The binder covers a mostly helical surface of the mRNA interferase RelE/StbE from Bacillaceae, where aromatic and aliphatic side chains lie among lysines, and reaches onto a neighbouring loop. It is a 125-residue nanobody, numbered sequentially rather than by an antibody scheme. All structures here, and all verdicts on whether an edit helps or harms binding, come from computation rather than measurement.

Target sequence: MKDIQKEIEKLNEYLLRFHTQVFFSRNSLQDFKSYSKGQRKQILALIVKQAMKGAMLKPKGNGNQLHPPLHQFAKIKPKSMSLRVIYRLVEKDEIVEMQIIAIGPRDRNEVYEMAKSRIHLFFEEIQQRGT

Starting binder: EVQLVESGGGLVEAGGSLRLSCVASGLTSGNSTMAWFRQVPGQEREFVSHITLSGGSTYYADSVKGRFTISRDNAKNAMYLQMNELKPDDTAVYYCAAVPVDLDGDVDEELYPFWGQGTQVTVSS

Modelled complex:
């Protein structure tokens, strides 16, 4: 309803104690906003859970790795929801950042095509953040 | 690190009562949800109840409504499940779970990253 970015910022403040951060690209933020309030909370829980698994399993944290050109990405595929989340994990100084590129329909080709079309802009965004 | 420790399980006759406790460490009362799930060996884990730690909003599975009451004590980082009118079908291992998001009636176990070791509840006829 209000400022979804502020909601994400508050979540990130909370997640710092777990050495975890979540980042949405501009495109993936629009995907997220297109879901209902209840679905957005569920998506956040799944993203947090995956990010914490990465932090806890430090050498490896991406369950479902993807094939080129998305080989730097993985997916969250909940059993009970009709969506997929495509993300990339970055570890630095014991902080894990889950960088979301796309959230889209469970149709396995649609969300992958969304992510593929966004790769260039996504990495430009990451670079401009000065991560 | 988040750790969840359950207690209060045991053997009780049908119609009796038990109170389960779960103490969390490393989890703050902010935007968090704690839940109870249960599992009979060989079956899928079943949602029982959850409570948000910030607002105290509760949600129950239909099978336990009116018999079970979930509550919280944020000062102790604890969640409780008062189980009344117990039936043999309530026999299971009960698990505490947590997630740092305020869920709203969501019953799916896949939403919870943190889990306790479980406590056995056995209801005899």
């Amino acid at each position: 309803m209000k400022d979804i970015q502020k909601e994400i910022e508050k979540l990130n403040e909370y997640l710092l104690r777990f050495h975890t951060q979540v980042f949405f690209s501009r495109n993936s933020l629009q995907d997220f906003k297109s879901y209902s309030k209840g679905q957005r909370k569920q998506i956040l829980a799944l993203i947090v859970k995956q990010a914490m698994k990465g932090a806890m399993l430090k050498p490896k944290g991406n369950g479902n790795q993807l094939h080129p050109p998305l080989h730097q990405f993985a997916k969250i595929k909940p059993k009970s929801m009709s969506l997929r989340v495509i993300y990339r994990l970055v570890e630095k100084d014991e902080i894990v950042e889950m960088q979301i590129i796309a959230i889209g329909p469970r149709d396995r080709n649609e969300v992958y095509e969304m992510a593929k079309s966004r790769i260039h802009l996504f990495f430009e965004e990451i670079q401009q953040r000065g991560t | 690190e988040v750790q969840l420790v359950e207690s209060g399980g045991g053997l009780v006759e049908a119609g009796g009562s038990l109170r389960l406790s779960c103490v969390a460490s490393g989890l703050t009362s902010g935007n968090s949800t704690m839940a109870w799930f249960r599992q009979v060996p060989g079956q899928e884990r079943e949602f029982v109840s959850h409570i948000t730690l910030s607002g105290g909003s509760t949600y129950y599975a239909d099978s336990v409504k009116g018999r079970f009451t979930i509550s919280r004590d944020n000062a102790k980082n604890a969640m409780y499940l008062q189980m009344n009118e117990l039936k043999p079908d309530d026999t299971a291992v009960y698990y505490c779970a947590a997630v740092p998001v305020d869920l709203d009636g969501d019953v799916d176990e896949e939403l919870y990253p943190f889990w306790g070791q479980g406590t056995q509840v056995t209801v005899s006829s």

At the start, the binder's CDR3 loop makes most of the contacts, lying across the target's Lys41 to Met52 stretch and touching target Tyr14 and loop residues Pro78 to Ser80. Every edit below is to the binder.

## Step 1: D108S, E110L, Y112R, F114I

In CDR3, Asp108 hydrogen-bonds to target Ser80, Tyr112 grazes target Lys49, and Phe114 rests on target Met52. Glu110 packs against the target's Leu46 and Pro78 and hydrogen-bonds to its Lys49, Lys79 and Ser80.

In this binder, the four edits sharply reduce predicted binding. No reliable pose emerges. Losing the polar links to the target loop may matter, but the edits cannot be separated.

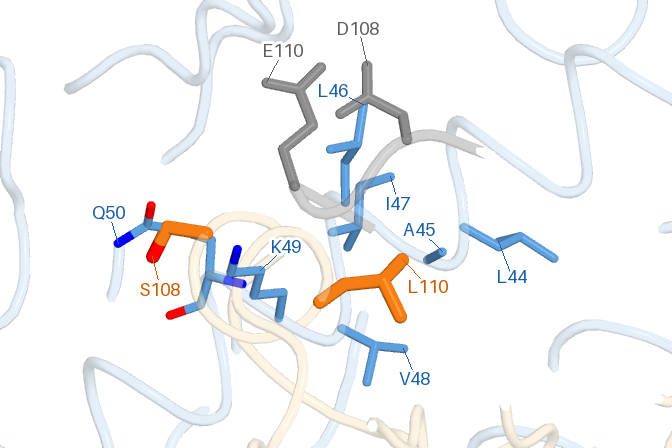
E110L and D108S near target Leu46 and Lys49, with the variant laid onto the earlier pose, old side chains in gray, new ones in orange and target residues in blue. These views use one predicted model apiece and draw its polar contacts as dashes; the description keeps to bonds found in a majority of the models.

## Step 2: D102K, L103Y, D106K, E109D

Again in CDR3, Asp102 makes a backbone hydrogen bond to target Lys41, and Asp106 hydrogen-bonds to target Gln42. Leu103 brushes target Lys41 and Ala45, and Glu109 brushes target Lys49.

Adding these edits should make binding much weaker. The complex cannot be modelled with confidence. Swapping two acids for lysines beside a lysine-rich surface could introduce repulsion.

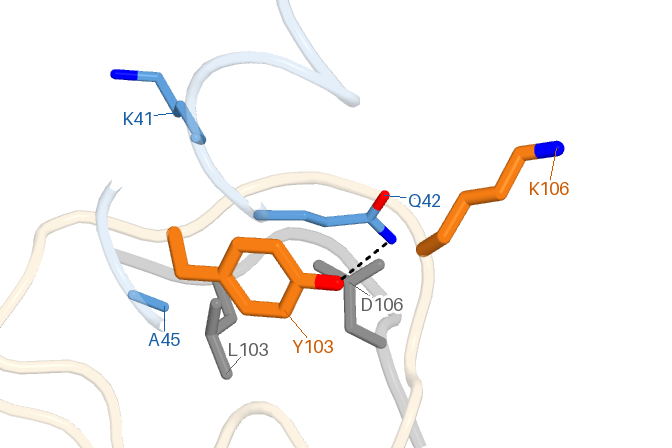
L103Y and D106K with target Lys41, Gln42 and Ala45.

## Step 3: T28V, P100Y, D102Y, L111F

Thr28 in CDR1 skims target Tyr14 and Arg17. In CDR3, Pro100 sits against target Tyr14 and Val48, Asp102 bonds to target Lys41, and Leu111 covers target Gln42, Ala45 and Leu46.

Following these edits, the complex shows severely impaired predicted binding. Its arrangement is uncertain, and three new aromatic rings may be too bulky for this surface.

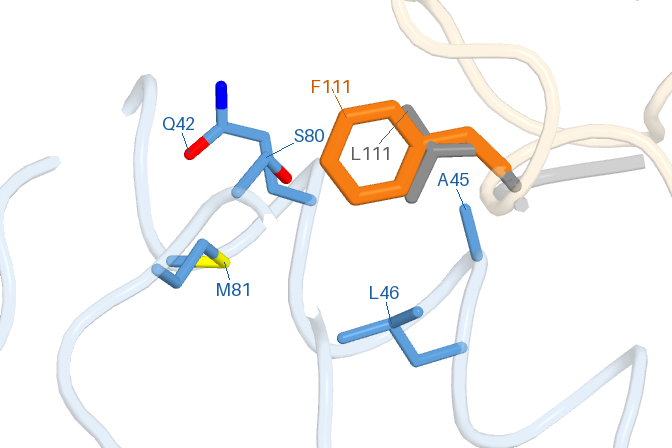
L111F with target Gln42, Ala45 and Leu46.

## Step 4: S32G, P100S, V101F, E110D

Ser32 in CDR1 has no lasting target contact. Pro100 meets target Tyr14 and Val48, Val101 packs against target Lys41, Leu44 and Ala45, and Glu110 bonds to the target loop.

Benchmarked against the best design so far, this variant ranks far lower for predicted binding, with no dependable pose. Aspartate keeps glutamate's charge but may fall short of the loop, and the edits at 100 and 101 also disturb nonpolar packing.

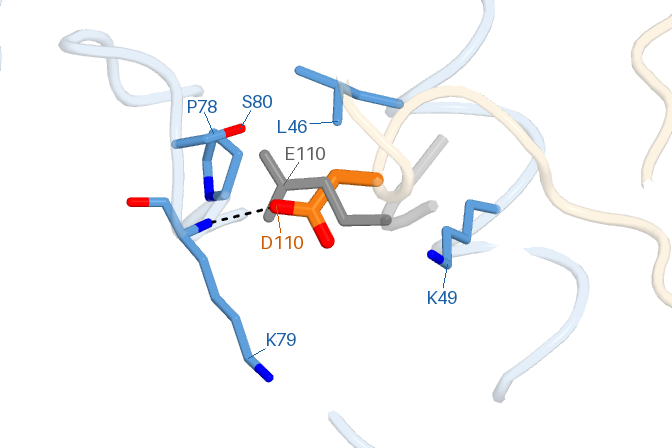
E110D with target Leu46, Lys49 and Pro78 to Ser80.

## Step 5: V101L, E110F

These edits replace Val101, on the helix around target Ala45, and Glu110, between that helix and the target loop.

The computed outcome is strongly negative for binding, and the binder's placement is unresolved. Phenylalanine cannot make glutamate's side-chain hydrogen bonds, and leucine may fit less well than the smaller valine.

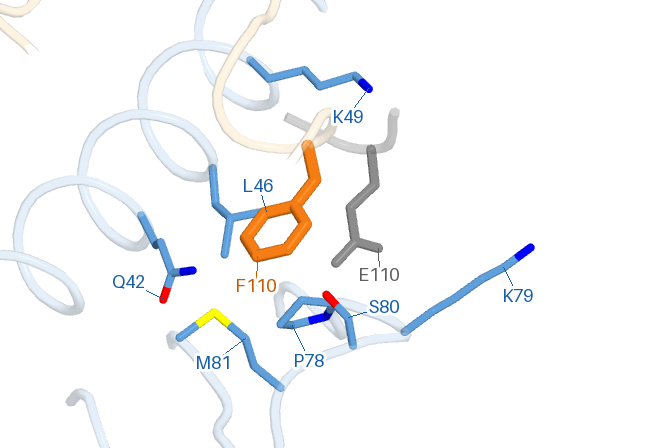
E110F with target Leu46, Lys49 and Pro78 to Met81.

## Step 6: L103F, E110L

Leu103 only brushes target Lys41 and Ala45, while Glu110 is closely engaged with target Lys79 and Ser80.

The pair greatly reduces modelled binding and yields no trustworthy pose. Given its richer contacts, Glu110 is the likelier loss, although it is not changed alone.

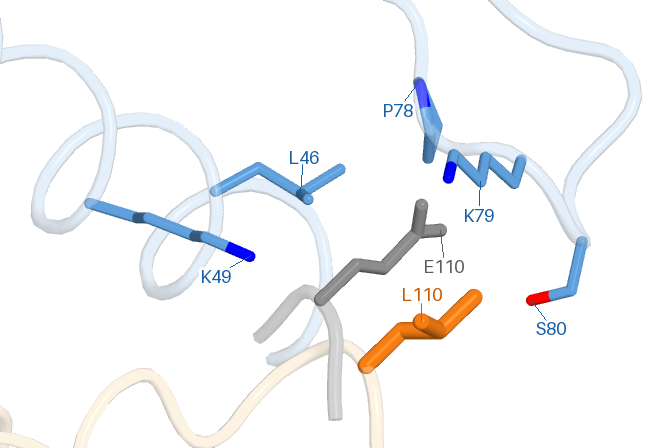
E110L with target Leu46, Lys49 and Pro78 to Ser80.

## Step 7: T28P

Thr28 in CDR1 lies at the edge of the interface, just reaching target Tyr14 and Arg17.

Adding T28P should make binding tighter, and this variant becomes the best design so far. Pro28 packs against target Tyr14, the backbone of binder Gly26 hydrogen-bonds to that tyrosine, and binder Leu103 settles onto target Lys41. Proline probably stiffens CDR1 while offering a nonpolar ring to the aromatic side chain.

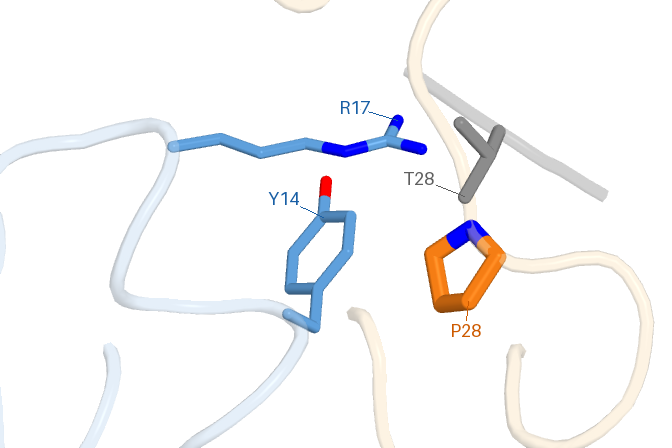
T28P with target Tyr14 and Arg17.

## Step 8: N31P

Asn31, further along CDR1, makes only glancing contact with target Lys10.

Following N31P, the complex shows impaired predicted binding, so the edit is not kept. Pro31 finds no steady partner, and both the Gly26 hydrogen bond and the Leu103 packing disappear. With these neighbouring residues, a second proline may hold the loop in a less suitable shape.

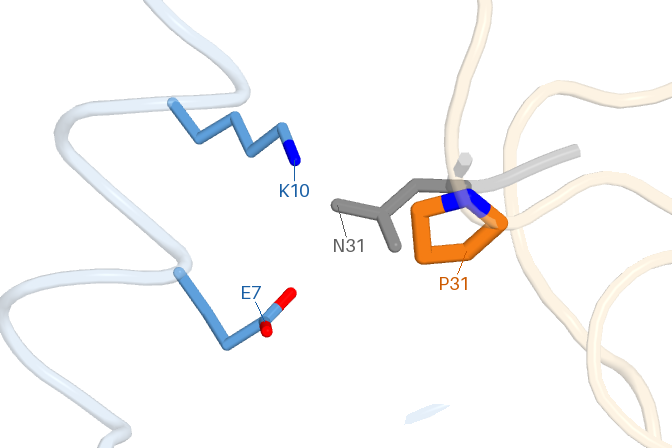
N31P with target Glu7 and Lys10.

## Step 9: P100T

Pro100 in CDR3 bridges the target's Tyr14 and Val48.

Against the best design so far, P100T ranks far lower for predicted binding. This edit alone leaves the binder without a credible pose. Threonine frees the backbone and brings a hydroxyl to a largely nonpolar spot, so proline likely supplies both shape and packing.

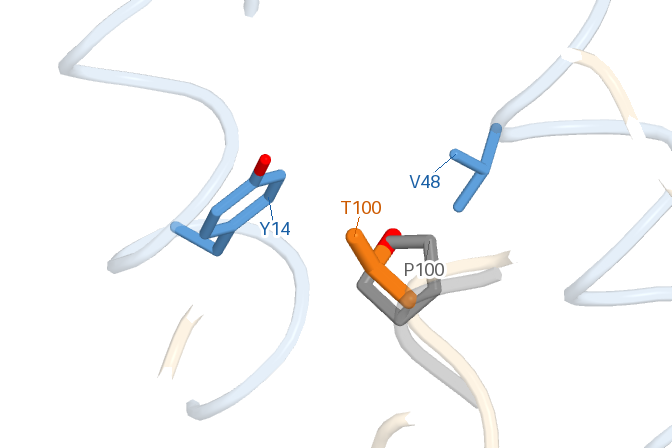
P100T with target Tyr14 and Val48.

## Step 10: L27W, N31W, D102E, E110L

Leu27, Asn31 and Asp102 now lightly touch target Tyr14, Lys10 and Lys41, respectively. Glu110 retains its hydrogen bonds to the target loop.

The computed result is heavily negative for binding, with no well-defined complex. Removing Glu110 is again a plausible cause, though two tryptophans could also crowd CDR1.

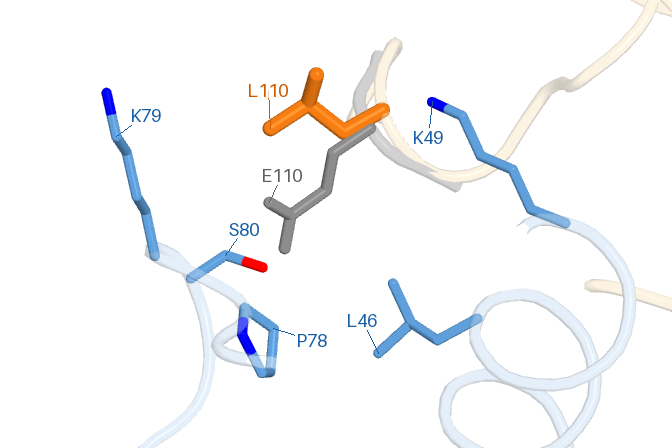
E110L with target Leu46, Lys49 and Pro78 to Ser80.

## Step 11: D108N, P113V

In CDR3, Asp108 hydrogen-bonds to target Ser80, and Pro113 leans on target Lys49.

Together, these edits boost predicted binding, and both join the best design so far. Asn108 keeps the hydrogen bond and also packs against Ser80, while Val113 stays on Lys49. Binder Tyr112 gains a backbone hydrogen bond to that lysine, perhaps because removing the adjacent proline lets the chain adjust. Neither edit can be credited separately.

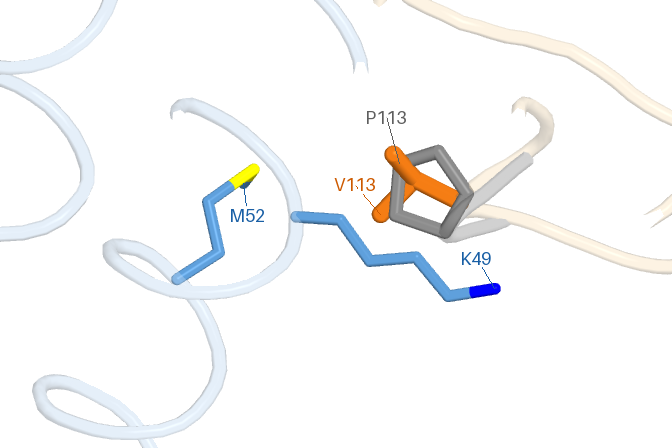
P113V with target Lys49 and Met52.

## Step 12: L111I

Leu111 in CDR3 spans the target's Gln42, Ala45 and Leu46.

L111I is expected to make binding weaker and is set aside. Ile111 holds only the Leu46 contact. The two side chains are equal in size, but isoleucine branches nearer the backbone, which probably keeps it from covering the same patch.

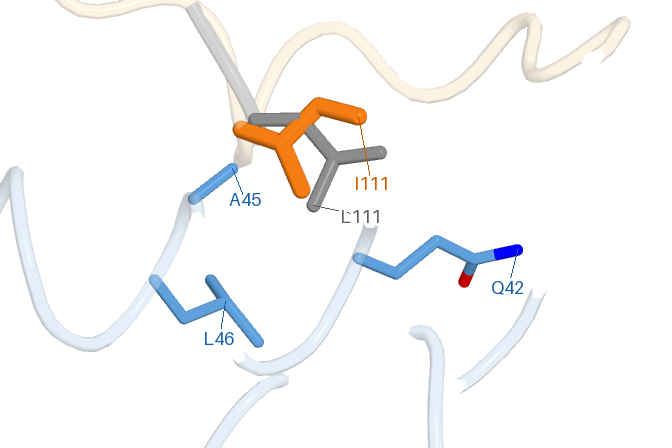
L111I with target Gln42, Ala45 and Leu46.

## Step 13: L27Q, P100E, V101I, D106L

Leu27 grazes target Tyr14, and Pro100 packs on target Tyr14 and Val48. Val101 lies against target Lys41, Leu44 and Ala45, while Asp106 hydrogen-bonds to target Gln42.

After these edits, predicted binding is badly impaired. Gln27 just reaches target Arg17, and Ile101 keeps valine's partners. Glu100 loses Val48, and Leu106 packs on target Gly38 and Gln42 without the hydrogen bond. Binder Val99 and Glu110 also lose their packing on target Ala45 and Leu46, respectively, suggesting that CDR3 sits less snugly overall.

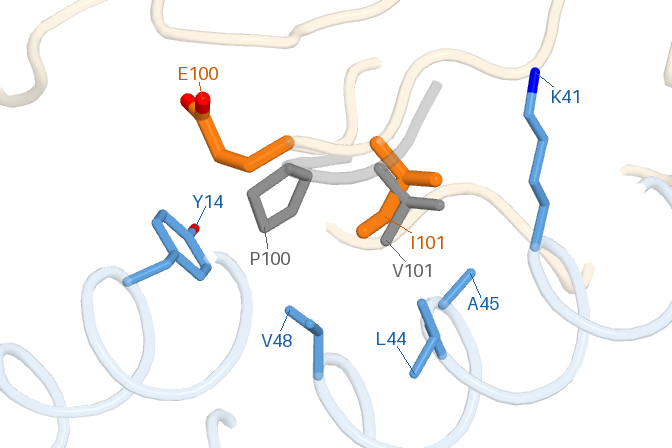
V101I and P100E with target Tyr14, Lys41, Leu44, Ala45 and Val48.

## Step 14: L27F, V101S, D102N, N108G

Leu27 and Asp102 have only marginal contact with target Tyr14 and Lys41, respectively. Val101 packs around target Leu44 and Ala45, and Asn108 bonds to target Ser80.

This variant ranks far below the best design so far for predicted binding and has no convincing pose. Serine offers less nonpolar surface than valine, and glycine has no side chain for Ser80, so either could contribute.

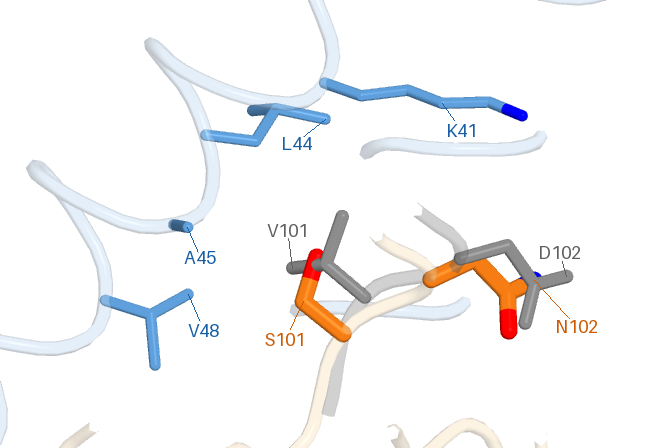
V101S and D102N with target Lys41, Leu44, Ala45 and Val48.

## Step 15: V99F

Val99 in CDR3 rests against target Ala45.

The computed outcome of V99F is sharply negative for binding, and the pose becomes unreliable. Alanine's small side chain lets the binder approach the helix closely, probably leaving no room for a phenyl ring.

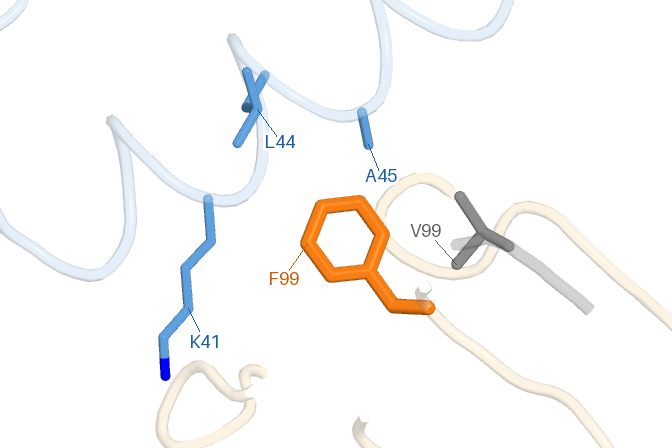
V99F with target Lys41, Leu44 and Ala45.

## Step 16: P28R, L103G

Pro28 in CDR1 packs against target Tyr14, and Leu103 in CDR3 against target Lys41.

In this binder, the two edits markedly reduce predicted binding. No firm placement is found. Arginine gives up proline's rigidity and adds positive charge near target Lys10 and Arg17, while glycine removes leucine's packing surface; either may be responsible.

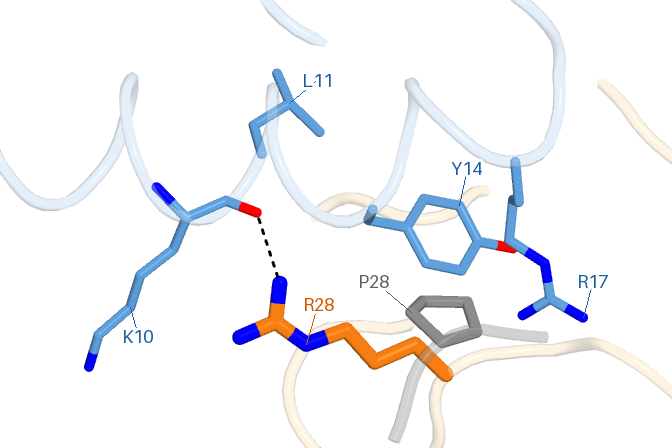
P28R with target Lys10, Leu11, Tyr14 and Arg17.

## Step 17: S29V, N31P, S32A, D106S

In CDR1, Ser29 and Ser32 have no persistent target contact, and Asn31 grazes target Lys10. In CDR3, Asp106 packs against and hydrogen-bonds to target Gln42.

Adding these edits should make binding tighter, and all four are kept. Pro31 packs on target Leu11 and Tyr14, Ala32 packs on Tyr14, and Val29 brushes it. Ser106 preserves the Gln42 contacts. Binder Pro28 gains a backbone hydrogen bond to Tyr14 and contact with target Arg17, and Pro100 reaches target Leu15, although Val101 lets go of target Lys41.

N31P lowered predicted binding on its own in step 8. Here its less polar neighbours may let CDR1 fold around Tyr14, but the rest of the binder also differs, and no edit is isolated.

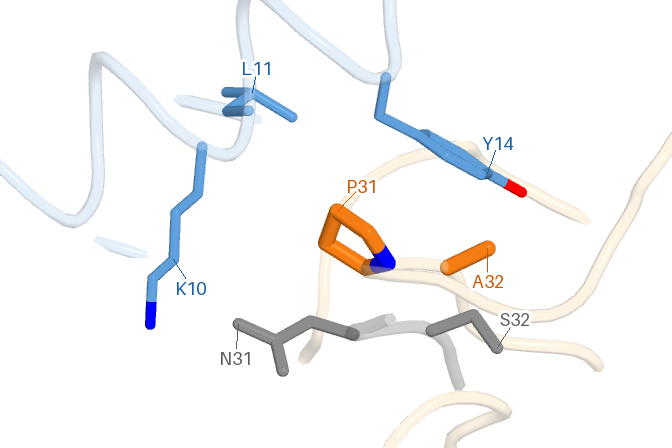
N31P and S32A with target Lys10, Leu11 and Tyr14.

## The resulting design

The best design overall carries T28P, S29V, N31P, S32A, D106S, D108N and P113V. Its predicted binding is far better than that of the start, and its interface is modelled with confidence.

Final binder: EVQLVESGGGLVEAGGSLRLSCVASGLPVGPATMAWFRQVPGQEREFVSHITLSGGSTYYADSVKGRFTISRDNAKNAMYLQMNELKPDDTAVYYCAAVPVDLDGSVNEELYVFWGQGTQVTVSS

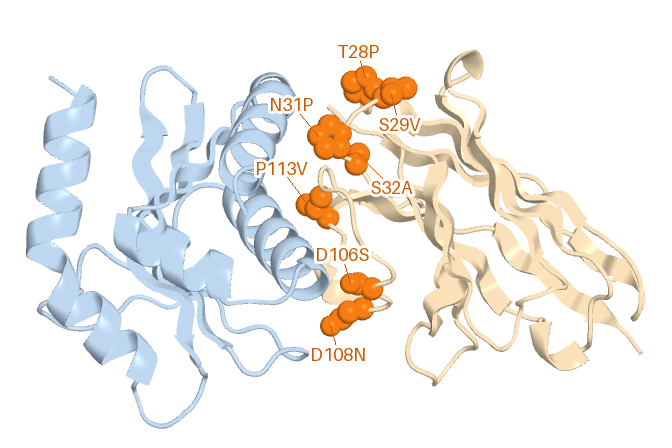
The whole final complex, with the target in pale blue, the binder in pale orange and side chains that differ from the start as orange spheres.

## What this target wants from a binder

Around target Tyr14, the predictions favor compact nonpolar side chains: Pro28, Pro100, and Pro31 in the company of Val29 and Ala32. Along the target helix bearing Ala45, they favor closely fitted aliphatic residues, namely Val99, Val101 and Leu111. Binder Val113 and Phe114 cover target Met52, and framework Val2 meets target Phe18.

Polar partners are favored elsewhere: a hydrogen-bonding residue such as Ser106 for target Gln42, Asn108 for target Ser80, and Glu110 for the target's Lys79 and Ser80. Positions 106 and 108 need not be acidic. Every variant lacking Val101 or Glu110 is predicted to bind far worse, though each carries other edits too.

The clearest changes to avoid, each tested alone, are phenylalanine at 99, threonine at 100 and isoleucine at 111. Combined edits also caution against large aromatics and added positive charge near this lysine-rich face. In CDR1, the predictions favor judging a proline together with its neighbours.